Side-chain edits in a minibinder against an anti-sigma factor antagonist

The target, an anti-sigma factor antagonist from Amycolatopsis acidicola: MSEFDEVRSLPVRATDLLRVRREDSASVVVLHFTGDIDLSTAGFLAEQLRLAEESAAPPASLVADLEGVGFLGSAGLMVLARQQEQCERRGIPFLIVGSSRAVVRSIEMAGLETVLRVVPTIQEALAV

The starting binder, 63 residues long: MEKFSESEEKRYFLFIAKNWFKNYKKASKNNEEIPDELIEEMARFLGLSKEEVEKLFKYLESL

This is the structural model for those sequences.
């Protein structure tokens, strides 16, 4: 157990101010992000969301869990907004979990609280 | 995969910047100058230099 856990928790790489842990079920794909989402990491965010969307068989939903995110910049917000539009076009529910000041403030200050579906807990995201 | 056009990305960026700027002005309670600390926060948020943020705000005020 521990040896295989060590392999799964390999040290972060050069783009690794942002990490992800993926959890799949029959009805939802959850991506747990930890770190900062800025210009240097927005591409990683976008790539992980794209891969999860591609593997989400309808009627599955996609959840971006940002509880571990300490900074959410404009580049990340643009990625999230684009992902929301893409998921809407494909009929895939897309939800963001965030209750930290860093995440909630960035979304509210940007005026995106009516565009993004933000819920404060993973339990609420899974109930949708 | 779909991608945003360059004009759509610019429109999103300006929308985000306008809302942040508006909210900073409200928090300043009509203070004439935005504190340097908030300009630095905005610069980090937008991925711009402080000089670029100051120019952007002057542009937005002229609209």
């Amino acid at each position: 157990m521990s040896e295989f856990d060590e392999v799964r928790s390999l040290p972060v790489r050069a783009t690794d101010l942002l990490r992800v842990r993926r959890e799949d079920s029959a009805s939802v794909v959850v991506l747990h992000f930890t770190g900062d989402i800025d210009l240097s990491t927005a591409g990683f965010l976008a790539e992980q969301l794209r891969l999860a969307e591609e593997s989400a068989a309808p009627p599955a939903s996609l959840v971006a869990d940002l509880e571990g995110v300490g900074f959410l910049g404009s580049a990340g917000l643009m990625v999230l907004a684009r992902q929301q539009e893409q998921c809407e076009r494909r009929g895939i529910p897309f939800l963001i979990v965030g209750s930290s000041r860093a995440v909630v403030r960035s979304i509210e200050m940007a005026g995106l609280e009516t565009v993004l579906r933000v819920v404060p807990t993973i339990q609420e995201a899974l109930a949708v | 995969m779909e991608k945003f056009s360059e004009s759509e990305e610019k429109r999103y960026f300006l929308f985000i910047a306008k809302n942040w700027f508006k909210n900073y002005k409200k928090a300043s309670k009509n203070n004439e100058e935005i504190p340097d600390e908030l300009i630095e926060e905005m610069a980090r948020f937008l991925g711009l230099s402080k000089e670029e943020v100051e120019k952007l705000f002057k542009y937005l005020e002229s609209l």

The site is a largely hydrophobic surface formed by the target's Leu77, Met78, Ala81, Met109, Ala110 and Leu112. Beside it lie Phe71 and the accessible backbone of Gly73 and Ser74, with Asp36, Arg82, Glu85 and Arg105 supplying charges. The binder meets this surface with its N-terminal loop and first two helices. All structures and binding effects described here come from calculation rather than experiment. Each round edits the working design, the best so far, and is judged against it.

Round 1. E2D, F4L and L46I together give a poorer predicted binder. In the binder's N-terminal loop, Phe4 lies against target Arg82 and Glu85, while Glu2 grazes target Gln86 and Arg89; neither replacement keeps a steady contact. Binder Ile46 skims target Ser74 much as leucine does, and helix 1 loses some packing on target Ala110, Gly111 and Leu112. Removal of the Phe4 ring is a plausible cause, though it is not tested alone.

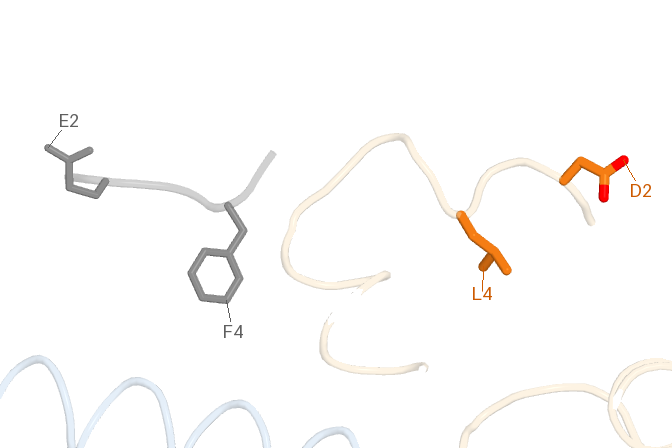
F4L and E2D, with the old binder superposed on the new pose; old side chains are gray and new ones orange, and target residues, blue in these close-ups, are too distant to appear here. Each close-up shows one of several predicted models, with close polar atoms joined by dashes; a bond that most other predictions lack is treated as absent in the text.

Round 2. With F15R, W20L and G47Y, the modelled interface deteriorates sharply. Before the edits, binder Phe15 covers target Gly111 and Leu112, binder Trp20 covers Met109 and Ala110, and the binder's loop residue Gly47 just reaches target Leu39. The variant cannot be placed reliably, so its contacts are unknown. A charge on a nonpolar patch, a smaller side chain at position 20 or a less flexible loop could each contribute.

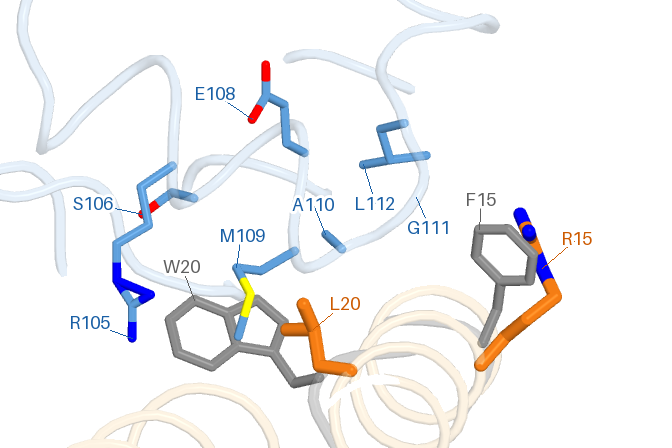
W20L and F15R, overlaid on the earlier pose beside target Met109, Ala110, Gly111 and Leu112.

Round 3. Y12F, Y24K and F45M are predicted to weaken binding greatly. Binder Tyr12 originally rests on target Met78 and Ala81, and binder Tyr24 on target Met109. Phe45, in the binder's helix 2, fits against target Gly73, Ser74 and Leu77 while its backbone hydrogen-bonds to Ser74. Flexible methionine may be a poor substitute for that flat ring, but with combined edits and no dependable pose, the cause stays open.

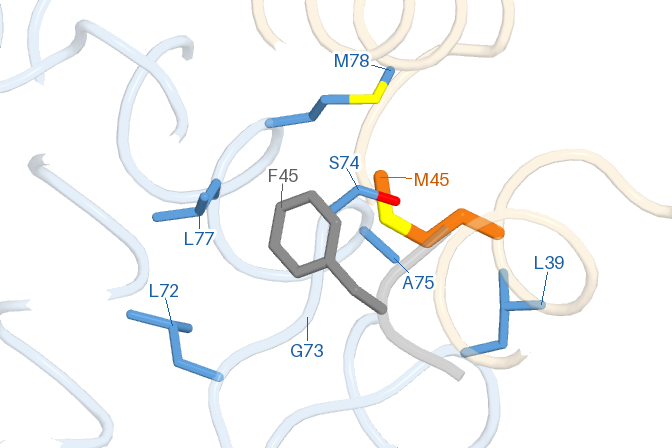
F45M, overlaid on the earlier pose near target Gly73, Ser74 and Leu77.

Round 4. The combination I16W, E41Q and L46Y is predicted to be severely damaging. Binder Ile16 sits against target Ala110 and Leu112, binder Glu41 forms a salt bridge with target Arg105, and binder Leu46 lies at the edge of target Ser74. No convincing complex emerges for the variant. Tryptophan may be too large for the middle of the interface, although the lost charge and the added tyrosine could also matter.

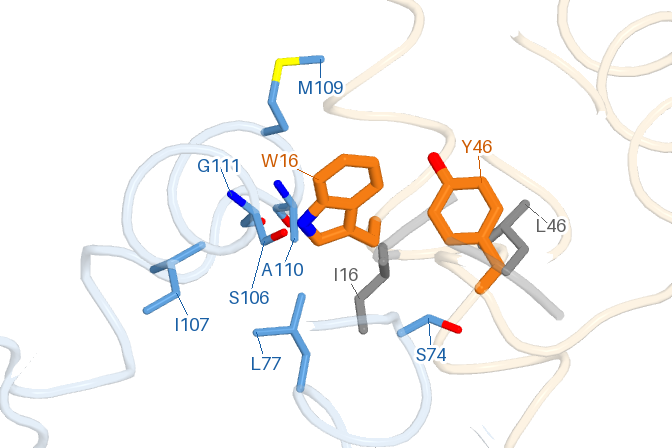
I16W and L46Y, set on the earlier pose with target Ser74, Leu77 and Ala110.

Round 5. R44L alone is predicted to weaken binding. The binder's Arg44, in helix 2, both leans on target Phe71 and pairs with target Asp36. Leucine keeps the packing but cannot make the salt bridge, and binder Trp20 also loses touch with target Ala110. The likely reading is that this edge of the site suits a long side chain with a positive tip better than a purely hydrophobic one.

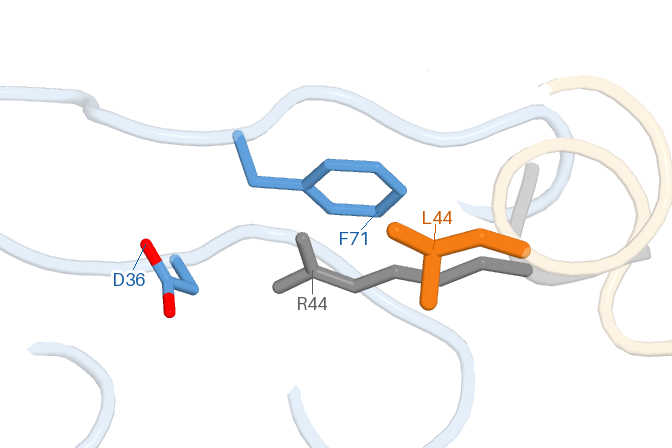
R44L beside target Asp36 and Phe71.

Round 6. F4W, E9V and N19Y make a far poorer predicted binder. In the working design, binder Phe4 and Glu9 both engage target Arg82, by packing and a salt bridge respectively, and binder Asn19 hydrogen-bonds to the backbone of target Ala110. Valine cannot pair with arginine, and the larger rings may crowd their neighbours. This remains inference, since the variant has no trustworthy pose.

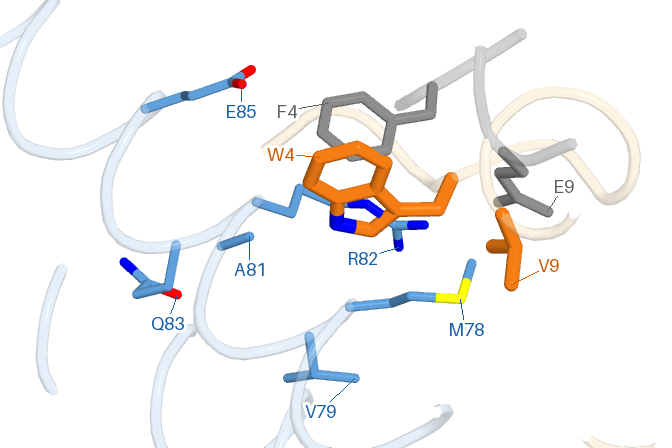
F4W and E9V, overlaid on the earlier pose near target Met78, Arg82 and Glu85.

Round 7. After F15R, W20F and R44K, the modelled interface deteriorates badly. The edits at binder positions 20 and 44 conserve an aromatic ring where the binder meets target Met109 and a positive charge where it meets Asp36. The drastic one puts arginine where binder Phe15 covers target Gly111 and Leu112. Shared with round 2, F15R is the natural suspect, but it is never isolated and the new contacts are uncertain.

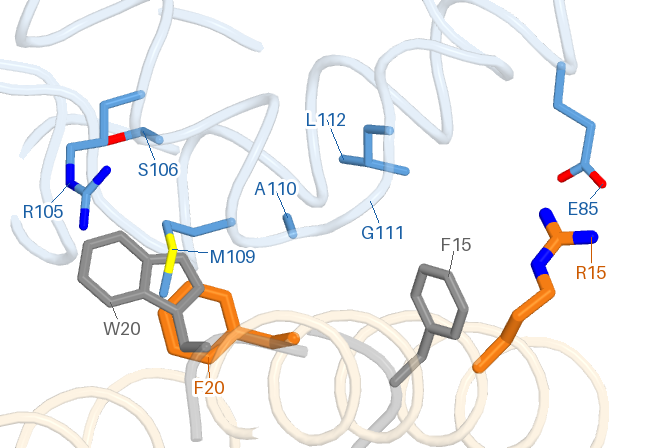
W20F and F15R with target Met109, Ala110, Gly111 and Leu112.

Round 8. F45L by itself is predicted to be highly damaging. Binder Phe45 lies across target Gly73, Ser74 and Leu77, and with leucine there the binder no longer settles into a credible pose. Hydrophobicity alone seems insufficient. A flat ring can lie close against the backbone at a glycine, and may thereby hold the binder's main chain in position to hydrogen-bond with target Ser74.

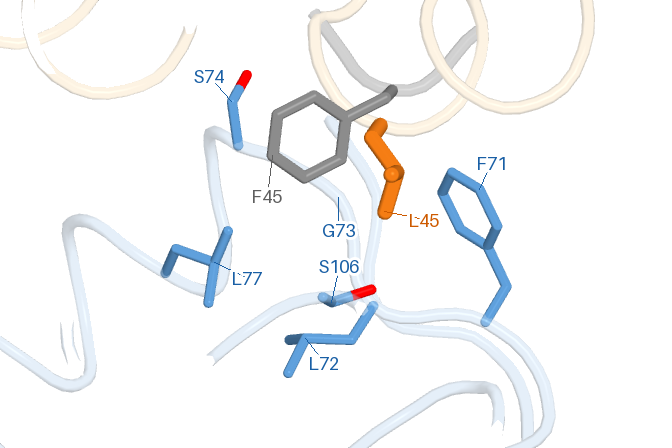
F45L among target Phe71, Gly73, Ser74, Leu77 and Ser106.

Round 9. M1S is predicted to be tolerated, with no clear gain, so the starting sequence remains the working design. The binder's first residue gives up its packing on target Gln86, and binder Trp20 loses its contact with target Ala110. Neither contact appears to contribute much, which is unsurprising for the one at a chain end.

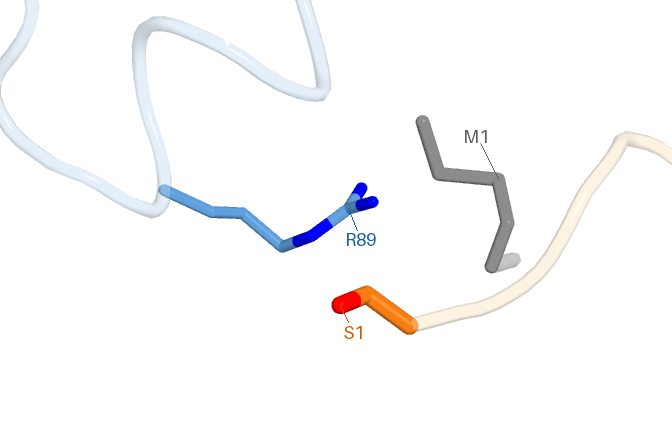
M1S near target Arg89, with the old binder superposed on the new pose.

Round 10. E2T, F15L and I16V are predicted to weaken binding drastically. Binder Glu2 is peripheral, but binder Phe15 and Ile16 between them cover target Ala110, Gly111 and Leu112. Both of their replacements are hydrophobic yet smaller, so they may leave this patch underfilled. The variant's placement is too uncertain to confirm that or to separate the edits.

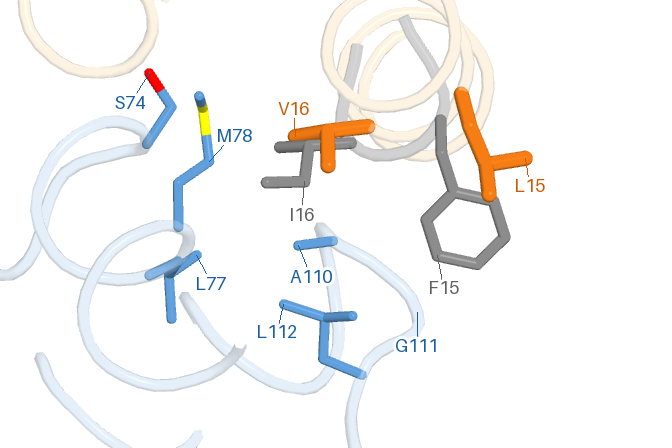
I16V and F15L with target Leu77, Ala110, Gly111 and Leu112.

Round 11. Y12L yields a better predicted binder and is carried into the working design. Leu12, in the binder's helix 1, contacts target Met78 and Ala81 just as tyrosine does, and a compact aliphatic side chain may fit that nonpolar pair more comfortably. The contacts alone do not explain the gain. Indeed, binder Asn19 loses its hydrogen bond to target Ala110 and binder Arg44 its salt bridge to target Asp36, so the loss of that bridge may not be the whole story in round 5.

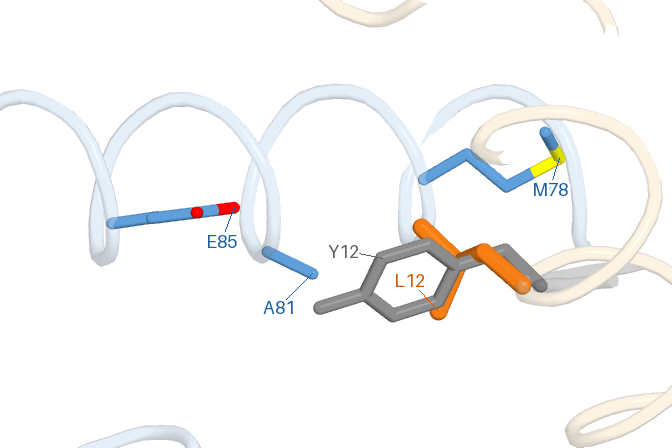
Y12L beside target Met78, Ala81 and Glu85.

Round 12. The single edit W20D is predicted to be very damaging. Binder Trp20 spreads over target Met109 and Ala110 and shares a main-chain hydrogen bond with Met109. Aspartate could in principle keep that bond, yet no reliable pose survives. It probably offers too little nonpolar surface, while bringing a charge that is costly to bury against methionine.

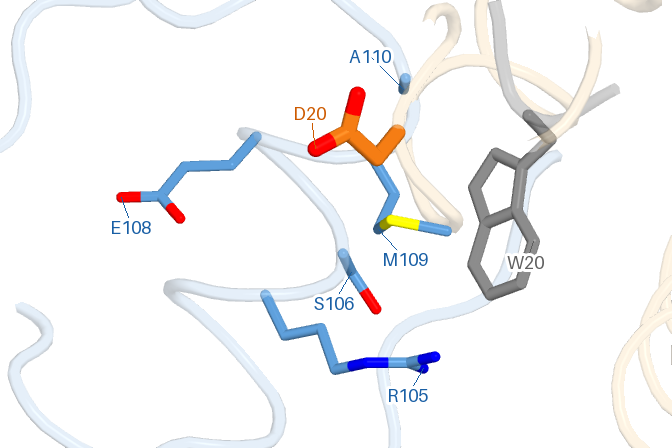
W20D, set on the earlier pose near target Glu108, Met109 and Ala110.

Round 13. With W20Y, A27E and R44K, the modelled interface improves, and all three join Y12L in the working design. Binder Tyr20 keeps the packing and backbone hydrogen bond with target Met109, though not the contact with Ala110, and binder Lys44 stays on target Phe71. Where Ala27 has no steady partner, binder Glu27 forms a salt bridge with target Arg105, which binder Glu41 relinquishes. Binder Ile16 also gains target Leu77, while binder Glu9 leaves target Met78. The new ion pair is an attractive explanation, but no edit can be credited individually.

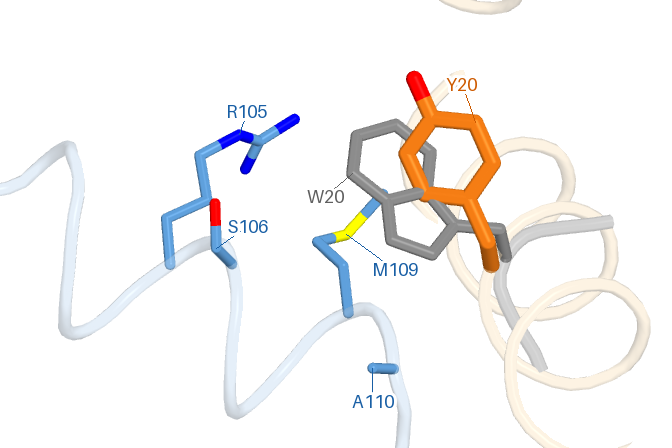
W20Y with target Arg105, Ser106, Met109 and Ala110.

Round 14. K10D produces a poorer predicted binder. Neither residue at binder position 10 makes a steady target contact, yet binder Phe4 comes away from target Arg82 and Glu85. The effect is presumably indirect: aspartate reverses the charge and is a weaker helix former, which could shift the start of helix 1 and the preceding loop. The same packing disappears in round 1.

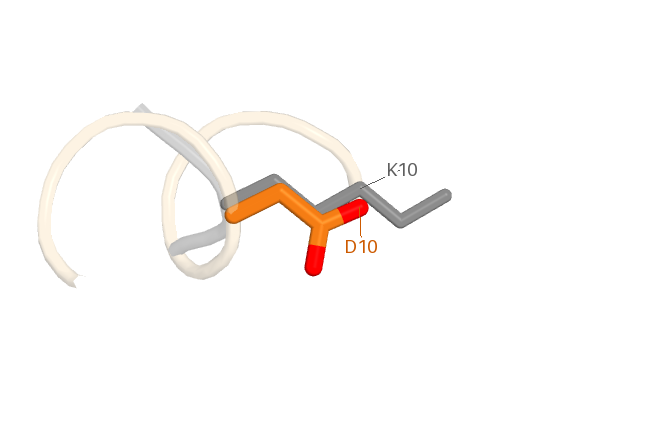
K10D, with no target residue near enough to be drawn.

Round 15. L46F leaves predicted binding about the same and is not kept. Binder Leu46, in helix 2, now hydrogen-bonds through its backbone to target Ser74, whereas phenylalanine rests against that serine without the bond. The exchange of a polar contact for packing appears roughly even.

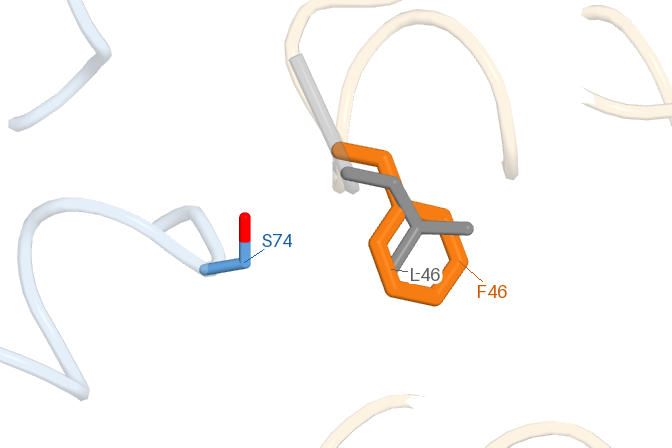
L46F beside target Ser74.

Round 16. M1Y, N19W and K44I are predicted to weaken binding severely. Binder Met1 has no steady contact at this stage, binder Asn19 lies against target Ala110 and Gly111, and binder Lys44 against target Phe71. There is no dependable pose to inspect. Tryptophan may not fit so near the target's backbone, echoing tyrosine in round 6, and isoleucine removes the positive charge as leucine does in round 5.

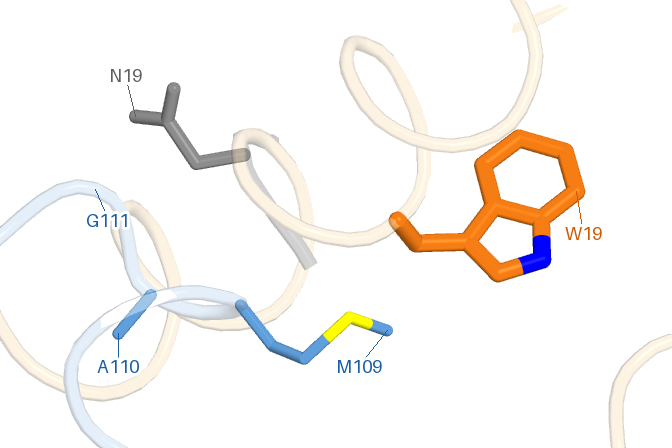
N19W, overlaid on the earlier pose with target Met109, Ala110 and Gly111.

Round 17. E9Y, F13Y and L46V give a much poorer predicted binder, and the working design stands. The edits remove the charge that pairs binder Glu9 with target Arg82, add a hydroxyl where binder Phe13 meets target Met78, and put a beta-branched residue in helix 2 where its backbone bonds to target Ser74. Any of these could be costly, and the variant cannot be placed well enough to tell.

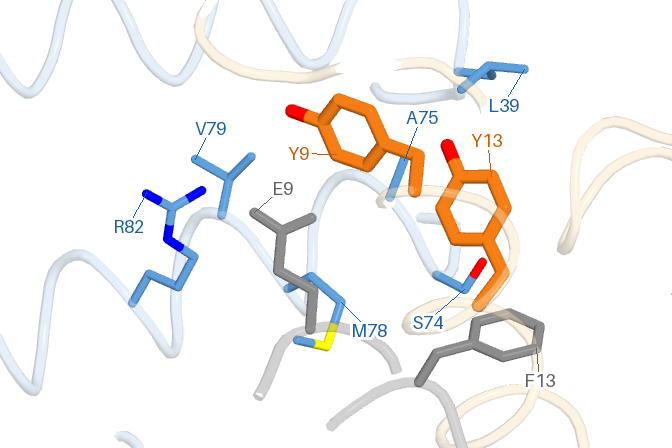
F13Y and E9Y with target Leu39, Ser74, Met78 and Arg82.

The best design overall comes from round 13, carries Y12L, W20Y, A27E and R44K, and is a far better predicted binder than the start: MEKFSESEEKRLFLFIAKNYFKNYKKESKNNEEIPDELIEEMAKFLGLSKEEVEKLFKYLESL

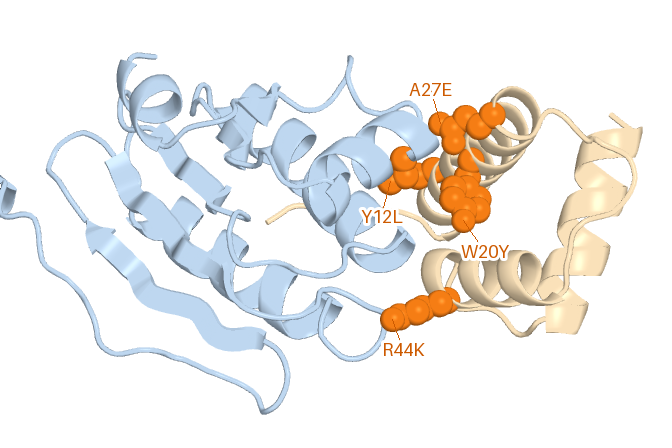
The final complex, with the target pale blue, the binder pale orange and the side chains that differ from the start as orange spheres.

The predictions favor a closely fitted hydrophobic face on the binder's helix 1. Binder Leu12 and Phe13 cover target Met78, with leucine preferred to tyrosine at 12. Binder Phe15 covers target Gly111 and Leu112, and binder Ile16 reaches target Leu77, Met78, Ala110 and Leu112. Target Met109 suits an aromatic residue at binder position 20, with binder Asn23 hydrogen-bonding to the backbone alongside. On helix 2, the clearest preference is for Phe45, whose ring and main chain both engage the target around Ser74.

Around this core, the predictions favor binder Glu9 opposite target Arg82, binder Glu27 opposite target Arg105, binder Phe4 across target Arg82 and Glu85, and a long, positive side chain at binder position 44 beside target Phe71. Binder positions 1 and 46 allow some latitude. Single edits argue against aspartate at 10 or 20 and leucine at 44 or 45. Less certainly, because the evidence comes from combined edits, the predictions also disfavor charging or shrinking binder Phe15, resizing Ile16 and putting a bulky ring in place of Asn19.